Q: Let's start with a nanobody aimed at the lipocalin-like domain-containing protein from Flavobacteriaceae. Here are the two chains, with residues numbered straight along each one rather than by an antibody scheme.
Target: MKYYLIIACISFLTLTNCSLGDVDNSEPQVIRVLWHLKNVSGGVAGVDNDFNSGVIVWEFKDATSTLTVSNNNSNAAIEDGLNSGTYTYSIDDNSTGNDDYISIGPNEFGSIAITSNGNQLIIDQNKTSTGPAADGYIYTFDKSIIVEN
Starting nanobody: DVQLVESGGGLVQPGGSLRLSCAASGRTSGSQAMGWFRQAPGKAREFVVAILWDGTIVDAVSLEGRFTISRDNAKNTVYLQINSLRPEDTAVYYCASKKRVLGKLTGDPDQFDYWGQGTLVTVSS

Predicted structure:
Amino acid sequence: MKYYLIIACISFLTLTNCSLGDVDNSEPQVIRVLWHLKNVSGGVAGVDNDFNSGVIVWEFKDATSTLTVSNNNSNAAIEDGLNSGTYTYSIDDNSTGNDDYISIGPNEFGSIAITSNGNQLIIDQNKTSTGPAADGYIYTFDKSIIVEN
Amino acid sequence: DVQLVESGGGLVQPGGSLRLSCAASGRTSGSQAMGWFRQAPGKAREFVVAILWDGTIVDAVSLEGRFTISRDNAKNTVYLQINSLRPEDTAVYYCASKKRVLGKLTGDPDQFDYWGQGTLVTVSS
Repeated sequence: MKYYLIIACISFLTLTNCSLGDVDNSEPQVIRVLWHLKNVSGGVAGVDNDFNSGVIVWEFKDATSTLTVSNNNSNAAIEDGLNSGTYTYSIDDNSTGNDDYISIGPNEFGSIAITSNGNQLIIDQNKTSTGPAADGYIYTFDKSIIVEN
Repeated sequence: DVQLVESGGGLVQPGGSLRLSCAASGRTSGSQAMGWFRQAPGKAREFVVAILWDGTIVDAVSLEGRFTISRDNAKNTVYLQINSLRPEDTAVYYCASKKRVLGKLTGDPDQFDYWGQGTLVTVSS
């Protein structure tokens, strides 16, 4: 008990001493984008599943080429994309076509587009780099923005 | 691919104003952010301001609101209004574009995919 108090005080002091007094405010604003899954449609069964904002959230981290998924959907019976976790991703930006393609891990996941004046992300598994498909899902996300200083 | 062409640079007196333009051409339908950087001689490129396609604006806090970005989507053009010009604003101003804002937008030049050739702004009496 007593050494935990000492450790907590040391940890608390080191936290209070780090970066709290940053006097250089020349740093620009930073925008973080969160993508809230709003709808999944299609597949063999022709689903049309809606989700509330915040239930399933995707965040892309360009510096590490990683995708963090927070999936709080408790209904395992409905298609909801990816489970909670961190995934590698890559985007094929082939300029000869109209579509870009996202891979998650080793596999192409679908075409990727930002629409609705930048407010909507669509991933469409029926648009593949090798041609159209019919049994894939279409994932529709809405944007939210966090402005950080 | 996207091509960016800046215009509107020139010689101005301290306290004056200037409006820069950046016209985008090529495959611009997926562009999610456009913005301005500047580079004074012997210094690194410095972030000024950017605008997302949805109109969200990100600026450098140190510029005290003297720099205003606006956008004309019909012309694929962004503008930089520079007011109350000071000698330290003398620089080459570059337009830059980030093709896709999926996760983060910062003032890091390495995050921007396409660059214009620059337009010189000189502030001297």
How does this design sit on the target?

A: Mostly through CDR3, which runs along target strands. Binder Leu102, Gly103 and Leu105 make backbone hydrogen bonds to target Trp35, Val33 and Ile31, and the Leu102 side chain rests among target Phe60, Ile112 and Leu121. Charge matters too: binder Arg100 forms salt bridges with target Asp93 and Asp100, Lys99 also pairs with Asp100, and Lys98 pairs with Asp62. From CDR1, Arg27 reaches Asp100 and the backbone of Asn98. In CDR2, Trp53 lies against target Asn117, Asp54 pairs with Lys143, and Val58 covers Gln29 and Ile31. These structures, and every verdict on binding that follows, are computed; nothing has been tested at the bench. Each mutant is built from the incumbent, the best design so far, and replaces it only by ranking higher; otherwise its mutations are dropped.

Q: Take a mutant with two mutations, Thr56Ser in CDR2 and Leu102Ala in CDR3. How does it fare?

A: It ranks far below the incumbent. Thr56 only grazes target Ile31 and Ile145, whereas Leu102 fills a greasy patch formed by Phe60, Ile112 and Leu121. The mutant gets no reliable placement on the target. Alanine's smaller side chain probably leaves that patch poorly filled, though the two mutations were not separated.

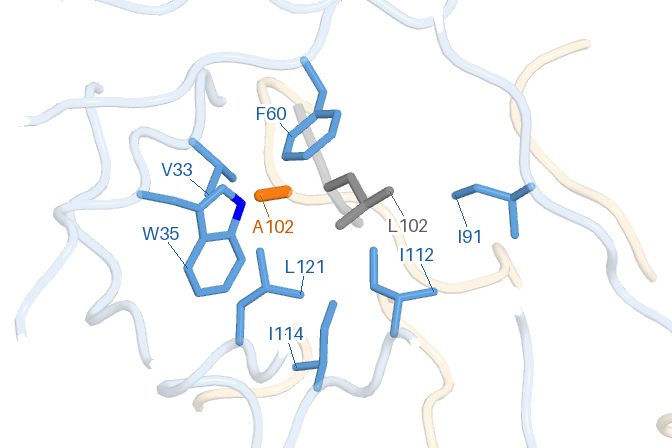
Leu102Ala in the binder, laid onto the earlier design's pose, with the old side chain gray, the new one orange and target residues including Trp35, Phe60, Ile112 and Leu121 blue. Only one of the repeated predictions is pictured each time, with dashes for its possible hydrogen bonds; the discussion ignores those that don't recur across predictions.

Q: Next, Asp59Tyr at the end of CDR2 together with Gly107Asn in CDR3?

A: This mutant is expected to be a weaker binder. Asp59 has slight contact with target Pro28 and Gln29, and Tyr59 keeps only the touch on Gln29. Asn107 now rests against Pro28, but the framework residue Phe47 loses its own contact there, and Trp53 moves from Asn117 to Gly118. The contacts are reshuffled more than increased, which may be why nothing is gained. Blame can't be divided between the two mutations.

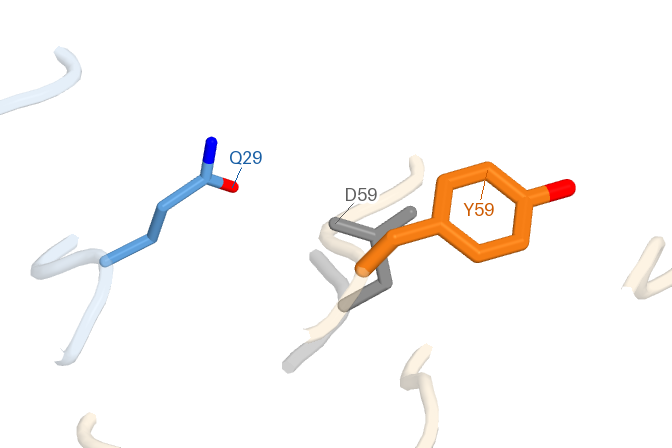
Asp59Tyr in the binder, beside target Gln29.

Q: What about Leu105Ile, a single mutation in CDR3?

A: It scores below the incumbent, although the local picture looks healthy. Ile105 keeps the backbone hydrogen bond with target Ile31 and adds side-chain contact with the same residue. Elsewhere, binder Trp53 loses its contact with Asn117. Leucine and isoleucine are equally greasy and differ only in shape, so the contacts don't clearly explain the drop.

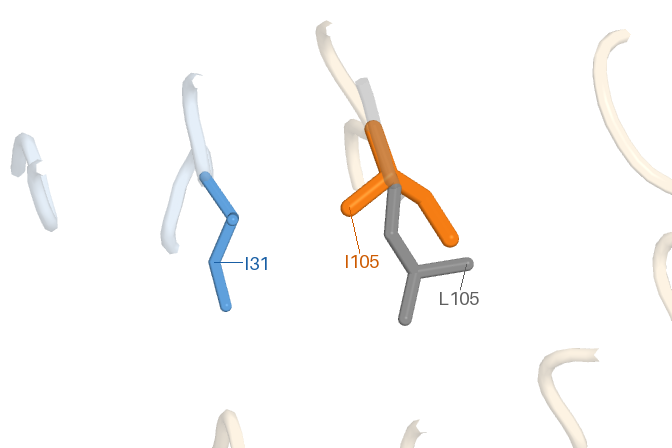
Leu105Ile in the binder, beside target Ile31.

Q: And Val101Gly, between Arg100 and Leu102?

A: Inferior by the score, and by a wide margin. Val101 makes only light contact with target Val33, Trp35 and Ile114, yet the glycine mutant has no dependable pose. Glycine has no side chain to offer these nonpolar neighbors, and it also makes a loop more flexible; either could contribute.

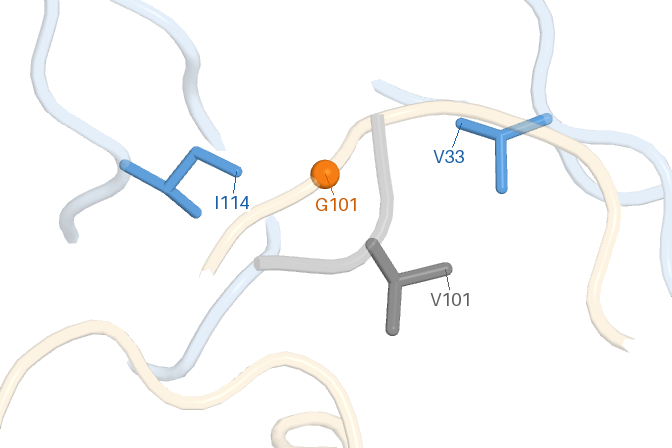
Val101Gly in the binder, laid onto the earlier design's pose, near target Val33 and Ile114.

Q: Now the neighboring arginine: Arg100Ser?

A: The mutant ranks far lower. In the incumbent, Arg100 lies against target Ile91 and forms salt bridges with both Asp93 and Asp100. With serine there, the binder can't be placed with any confidence. Serine is short and uncharged, so it presumably can't replace either salt bridge.

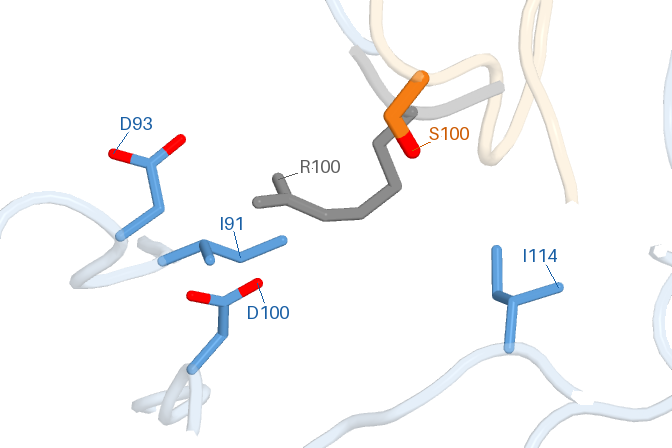
Arg100Ser in the binder, with target Ile91, Asp93, Asp100 and Ile114.

Q: Suppose the same position takes a longer, charged side chain, Arg100Glu?

A: That is expected to be a much weaker binder than the incumbent. The arginine's contacts with Ile91, Asp93 and Asp100 give way to a model without a trustworthy pose. Glutamate brings a negative charge toward two negative aspartates, so repulsion is the likely problem.

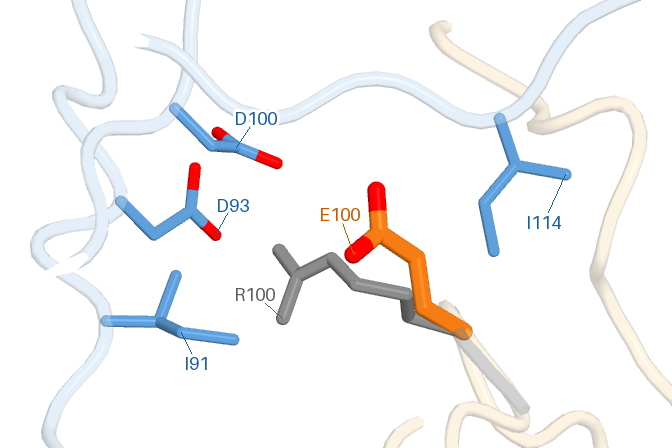
Arg100Glu in the binder, with target Ile91, Asp93, Asp100 and Ile114.

Q: Arg100Gln keeps some length and polarity without the negative charge. Where does it land?

A: Far below the incumbent. Again the placement is unreliable, so no replacement contacts can be read from it. Glutamine can form hydrogen bonds, but it is neutral and can't make the salt bridges that arginine has with target Asp93 and Asp100. That loss probably counts here.

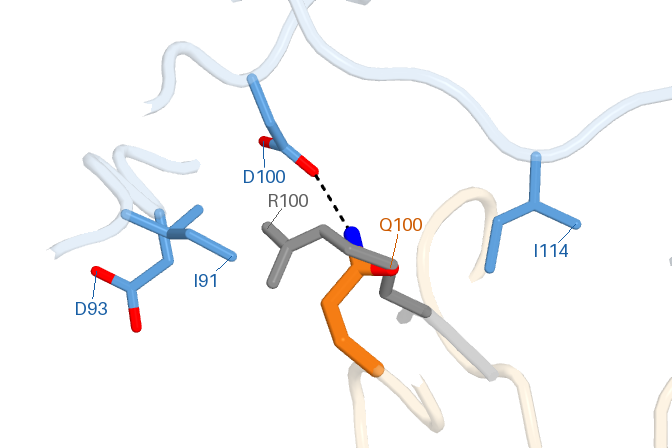
Arg100Gln in the binder, with target Ile91, Asp93, Asp100 and Ile114.

Q: Moving along CDR3, what does Gly103Ser do?

A: It ranks lower than the incumbent. Residue 103 keeps its backbone pairing with target Val33, and the serine adds contact with Phe60 and a hydrogen bond to Asp62. Meanwhile, binder Lys98 loses its salt bridge with that same Asp62. Swapping a charge pair for a neutral hydrogen bond may be a poor exchange, but the contacts alone don't settle it.

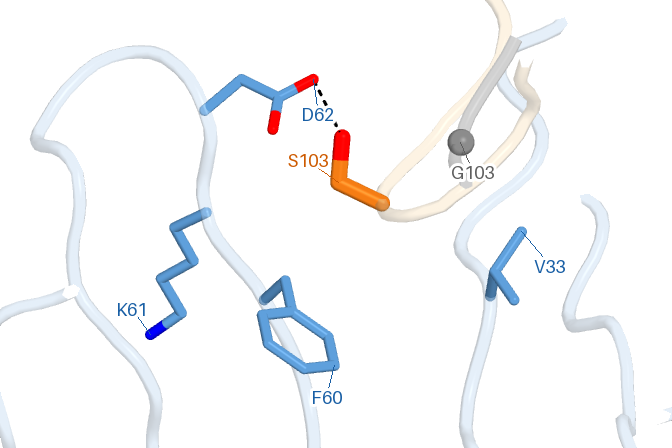
Gly103Ser in the binder, with target Val33, Phe60, Lys61 and Asp62.

Q: Back in CDR2, how about Val58Lys?

A: This one scores far below the incumbent. Val58 rests on target Gln29 and Ile31, and once lysine takes its place the predicted pose can't be relied on. A likely reason is that a charged side chain suits nonpolar Ile31 poorly compared with valine.

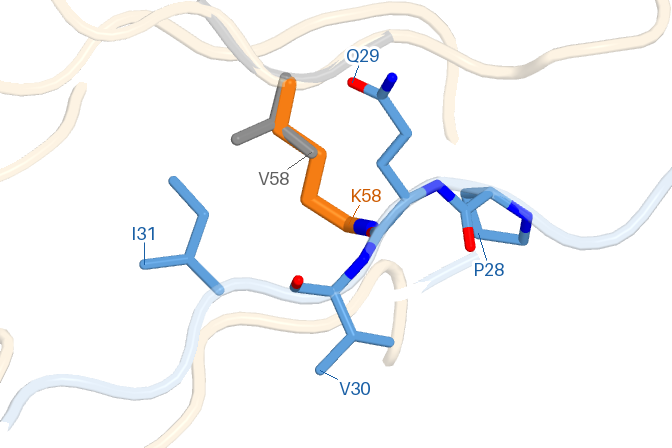
Val58Lys in the binder, laid onto the earlier design's pose, near target Pro28, Gln29, Val30 and Ile31.

Q: Returning to position 100, Arg100Lys preserves the positive charge. Does it hold up?

A: No, it is inferior by a large margin. Arginine's salt bridges with target Asp93 and Asp100, and its contact with Ile91, are not recovered in any pose worth trusting. Since lysine is also positive, charge alone appears insufficient here. Arginine's larger, differently shaped end group may matter, but the contacts can't show that directly.

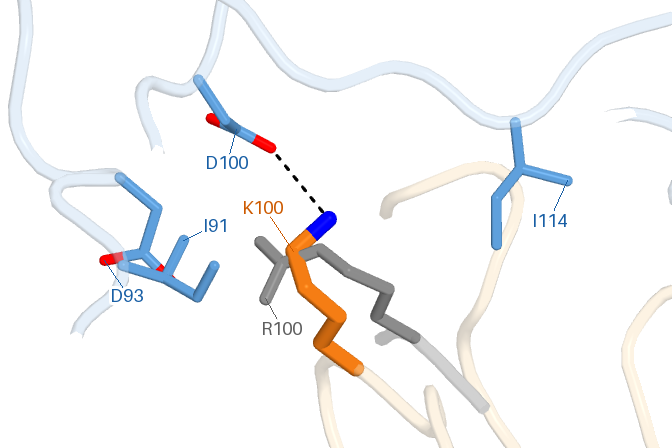
Arg100Lys in the binder, with target Ile91, Asp93, Asp100 and Ile114.

Q: And Arg100Asn at the same place?

A: The mutant is expected to bind far more weakly. Here a pose can be read, but it has shifted: Asn100 makes only faint contact with target Asp62, Ile91, Asp93 and Asp100. Lys98 loses its salt bridge with Asp62, and Gly103 its backbone bond with Val33. In CDR2, Trp53 leaves Asn117 for Gly118 and Lys143, while Thr56 gains contact with Ile31. Asparagine is short and neutral, so it probably can't anchor the loop as arginine does.

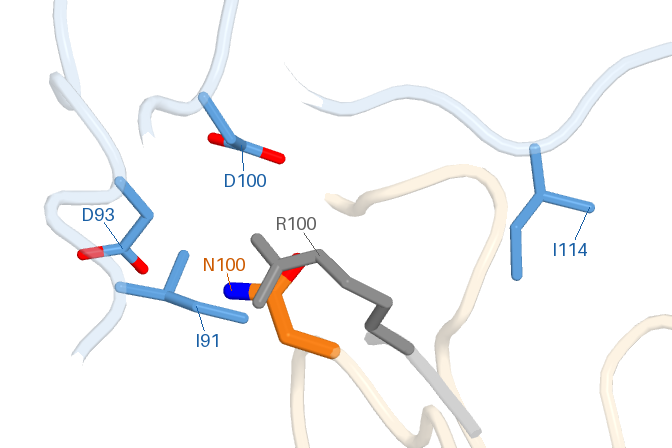
Arg100Asn in the binder, with target Ile91, Asp93, Asp100 and Ile114.

Q: What happens when Lys98Glu and Leu105Phe are made together in CDR3?

A: The pair ranks far below the incumbent. Lys98 forms a salt bridge with target Asp62, and Leu105 bonds through its backbone to Ile31; in the mutant, neither position can be placed reliably. Glutamate would set negative against negative at Asp62, a plausible cause, but the larger phenylalanine could equally be at fault.

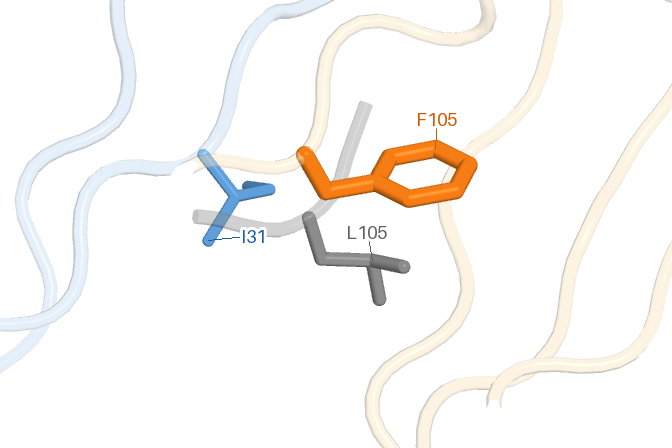
Leu105Phe in the binder, beside target Ile31.

Q: Leu102Arg puts a long, charged side chain at a position already discussed. What is the verdict?

A: Much worse than the incumbent by the score. Leu102 sits against target Phe60, Ile112 and Leu121 and bonds through its backbone to Trp35. Arg102 has no lasting contact with the target, and the whole binder adopts a different pose. A charged side chain is probably a bad match for that nonpolar patch.

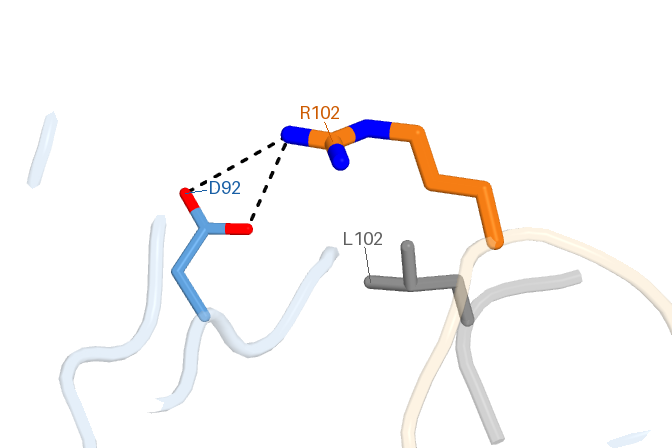
Leu102Arg in the binder, with the old binder laid onto the new pose, near target Asp92.

Q: Gly103Trp swaps the smallest residue for the largest. How does it rank?

A: Far lower than the incumbent. Gly103 pairs backbone to backbone with target Val33, and with tryptophan there the model offers no credible pose. The likely trouble is bulk, with too little room for so large a side chain where the two chains run close together.

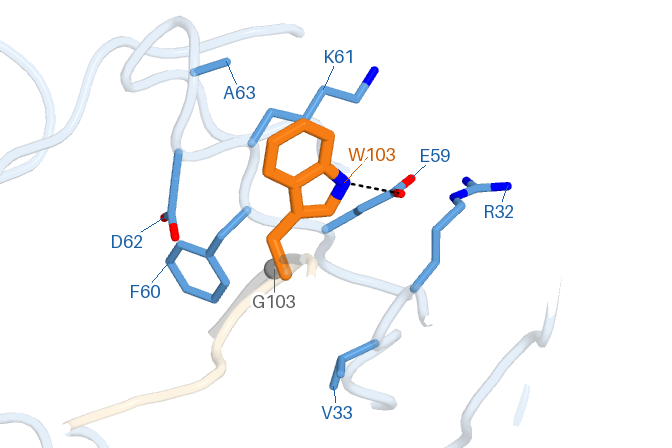
Gly103Trp in the binder, with nearby target residues including Val33, Phe60 and Asp62.

Q: Consider Gln32Asn in CDR1 with Val58Ile in CDR2?

A: This mutant ranks higher and becomes the incumbent, so both mutations are carried forward. Residue 32 has no lasting target contact before or after. Ile58 keeps Val58's contacts with target Gln29 and Ile31 and adds Val30. Thr56 and Leu105 also gain contact with Ile31, while Arg27 loses its salt bridge with Asp100. Isoleucine's slightly larger greasy side chain is a reasonable explanation, but the mutations were not tried apart, so the credit stays shared.

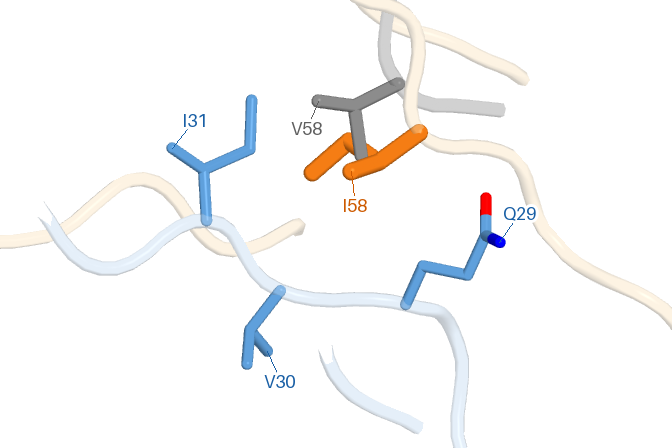
Val58Ile in the binder, with target Gln29, Val30 and Ile31.

Q: From that new incumbent, what do Thr56Gly and Ile58Arg do in CDR2?

A: Together they score far below it. Thr56 touches target Ile31, and Ile58 covers Gln29, Val30 and Ile31; the mutant has no pose firm enough to show what replaces them. Glycine removes one side chain and arginine brings charge to a largely nonpolar spot. Either may hurt, and this mutant can't say which, though Val58Lys alone also fared badly.

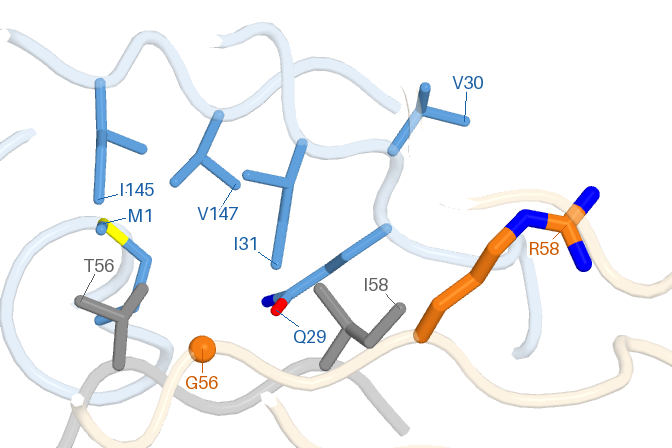
Thr56Gly and Ile58Arg in the binder, with target residues including Gln29, Val30, Ile31 and Ile145.

Q: And Trp53Arg, also in CDR2?

A: It is superior by the score and takes over as the incumbent, with Gln32Asn and Val58Ile still in place. As the only mutation here, it earns the gain itself. Yet Arg53 rests on target Asn117 just as Trp53 did, and Ile58 loses its contact with Val30. The listed contacts therefore don't explain the improvement.

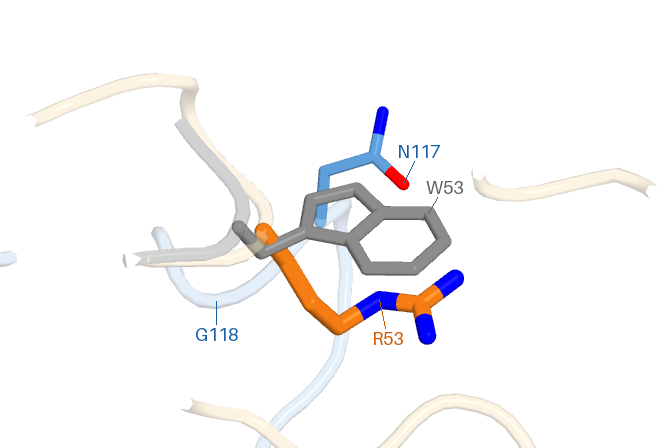
Trp53Arg in the binder, with target Asn117 and Gly118.

Q: Which design comes out on top overall, and how does it sit?

A: The Trp53Arg mutant, which differs from the start by Gln32Asn, Trp53Arg and Val58Ile. It is predicted to be a far stronger binder than the starting design, and its modelled interface is confident. CDR3 keeps its backbone bonds to target Ile31, Val33 and Trp35, and Arg100 still pairs with Asp93 and Asp100. In CDR2, Asp54 now adds a backbone bond with Asn117 to its salt bridge with Lys143.
Final design: DVQLVESGGGLVQPGGSLRLSCAASGRTSGSNAMGWFRQAPGKAREFVVAILRDGTIIDAVSLEGRFTISRDNAKNTVYLQINSLRPEDTAVYYCASKKRVLGKLTGDPDQFDYWGQGTLVTVSS

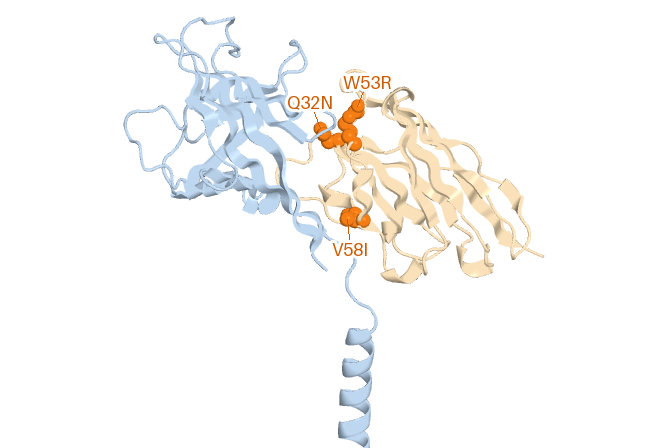
The whole final complex, with the target pale blue, the binder pale orange and the side chains that differ from the start shown as orange spheres.

Q: So what does this target want from a binder?

A: The predictions favor a CDR3 that lines up with the target's strands and carries the right side chains at a few positions. At 100, they favor arginine, facing Asp93 and Asp100: serine, glutamate, glutamine, lysine and asparagine all rank far lower, so neither polarity nor positive charge alone is enough. At 102, a greasy side chain such as leucine suits Phe60, Ile112 and Leu121. Arginine there fares badly by itself, and alanine does so alongside Thr56Ser. Valine is favored over glycine at 101. Glycine is the best choice tried at 103, where serine costs something and tryptophan far more. Leucine is preferred at 105: isoleucine ranks lower, and phenylalanine was tried only with Lys98Glu.

In CDR2, position 58 favors a nonpolar side chain against Gln29 and Ile31. Lysine there is strongly disfavored, arginine fails alongside Thr56Gly, and isoleucine looks promising, though its gain is shared with Gln32Asn. Arginine is favored over tryptophan at 53, for reasons the contacts leave open. Asp54, facing Lys143, and Lys99, facing Asp100, look well matched by charge, but neither was varied. The main things to avoid are negative charge near the target's aspartates, charge against its nonpolar strands, and bulk at position 103.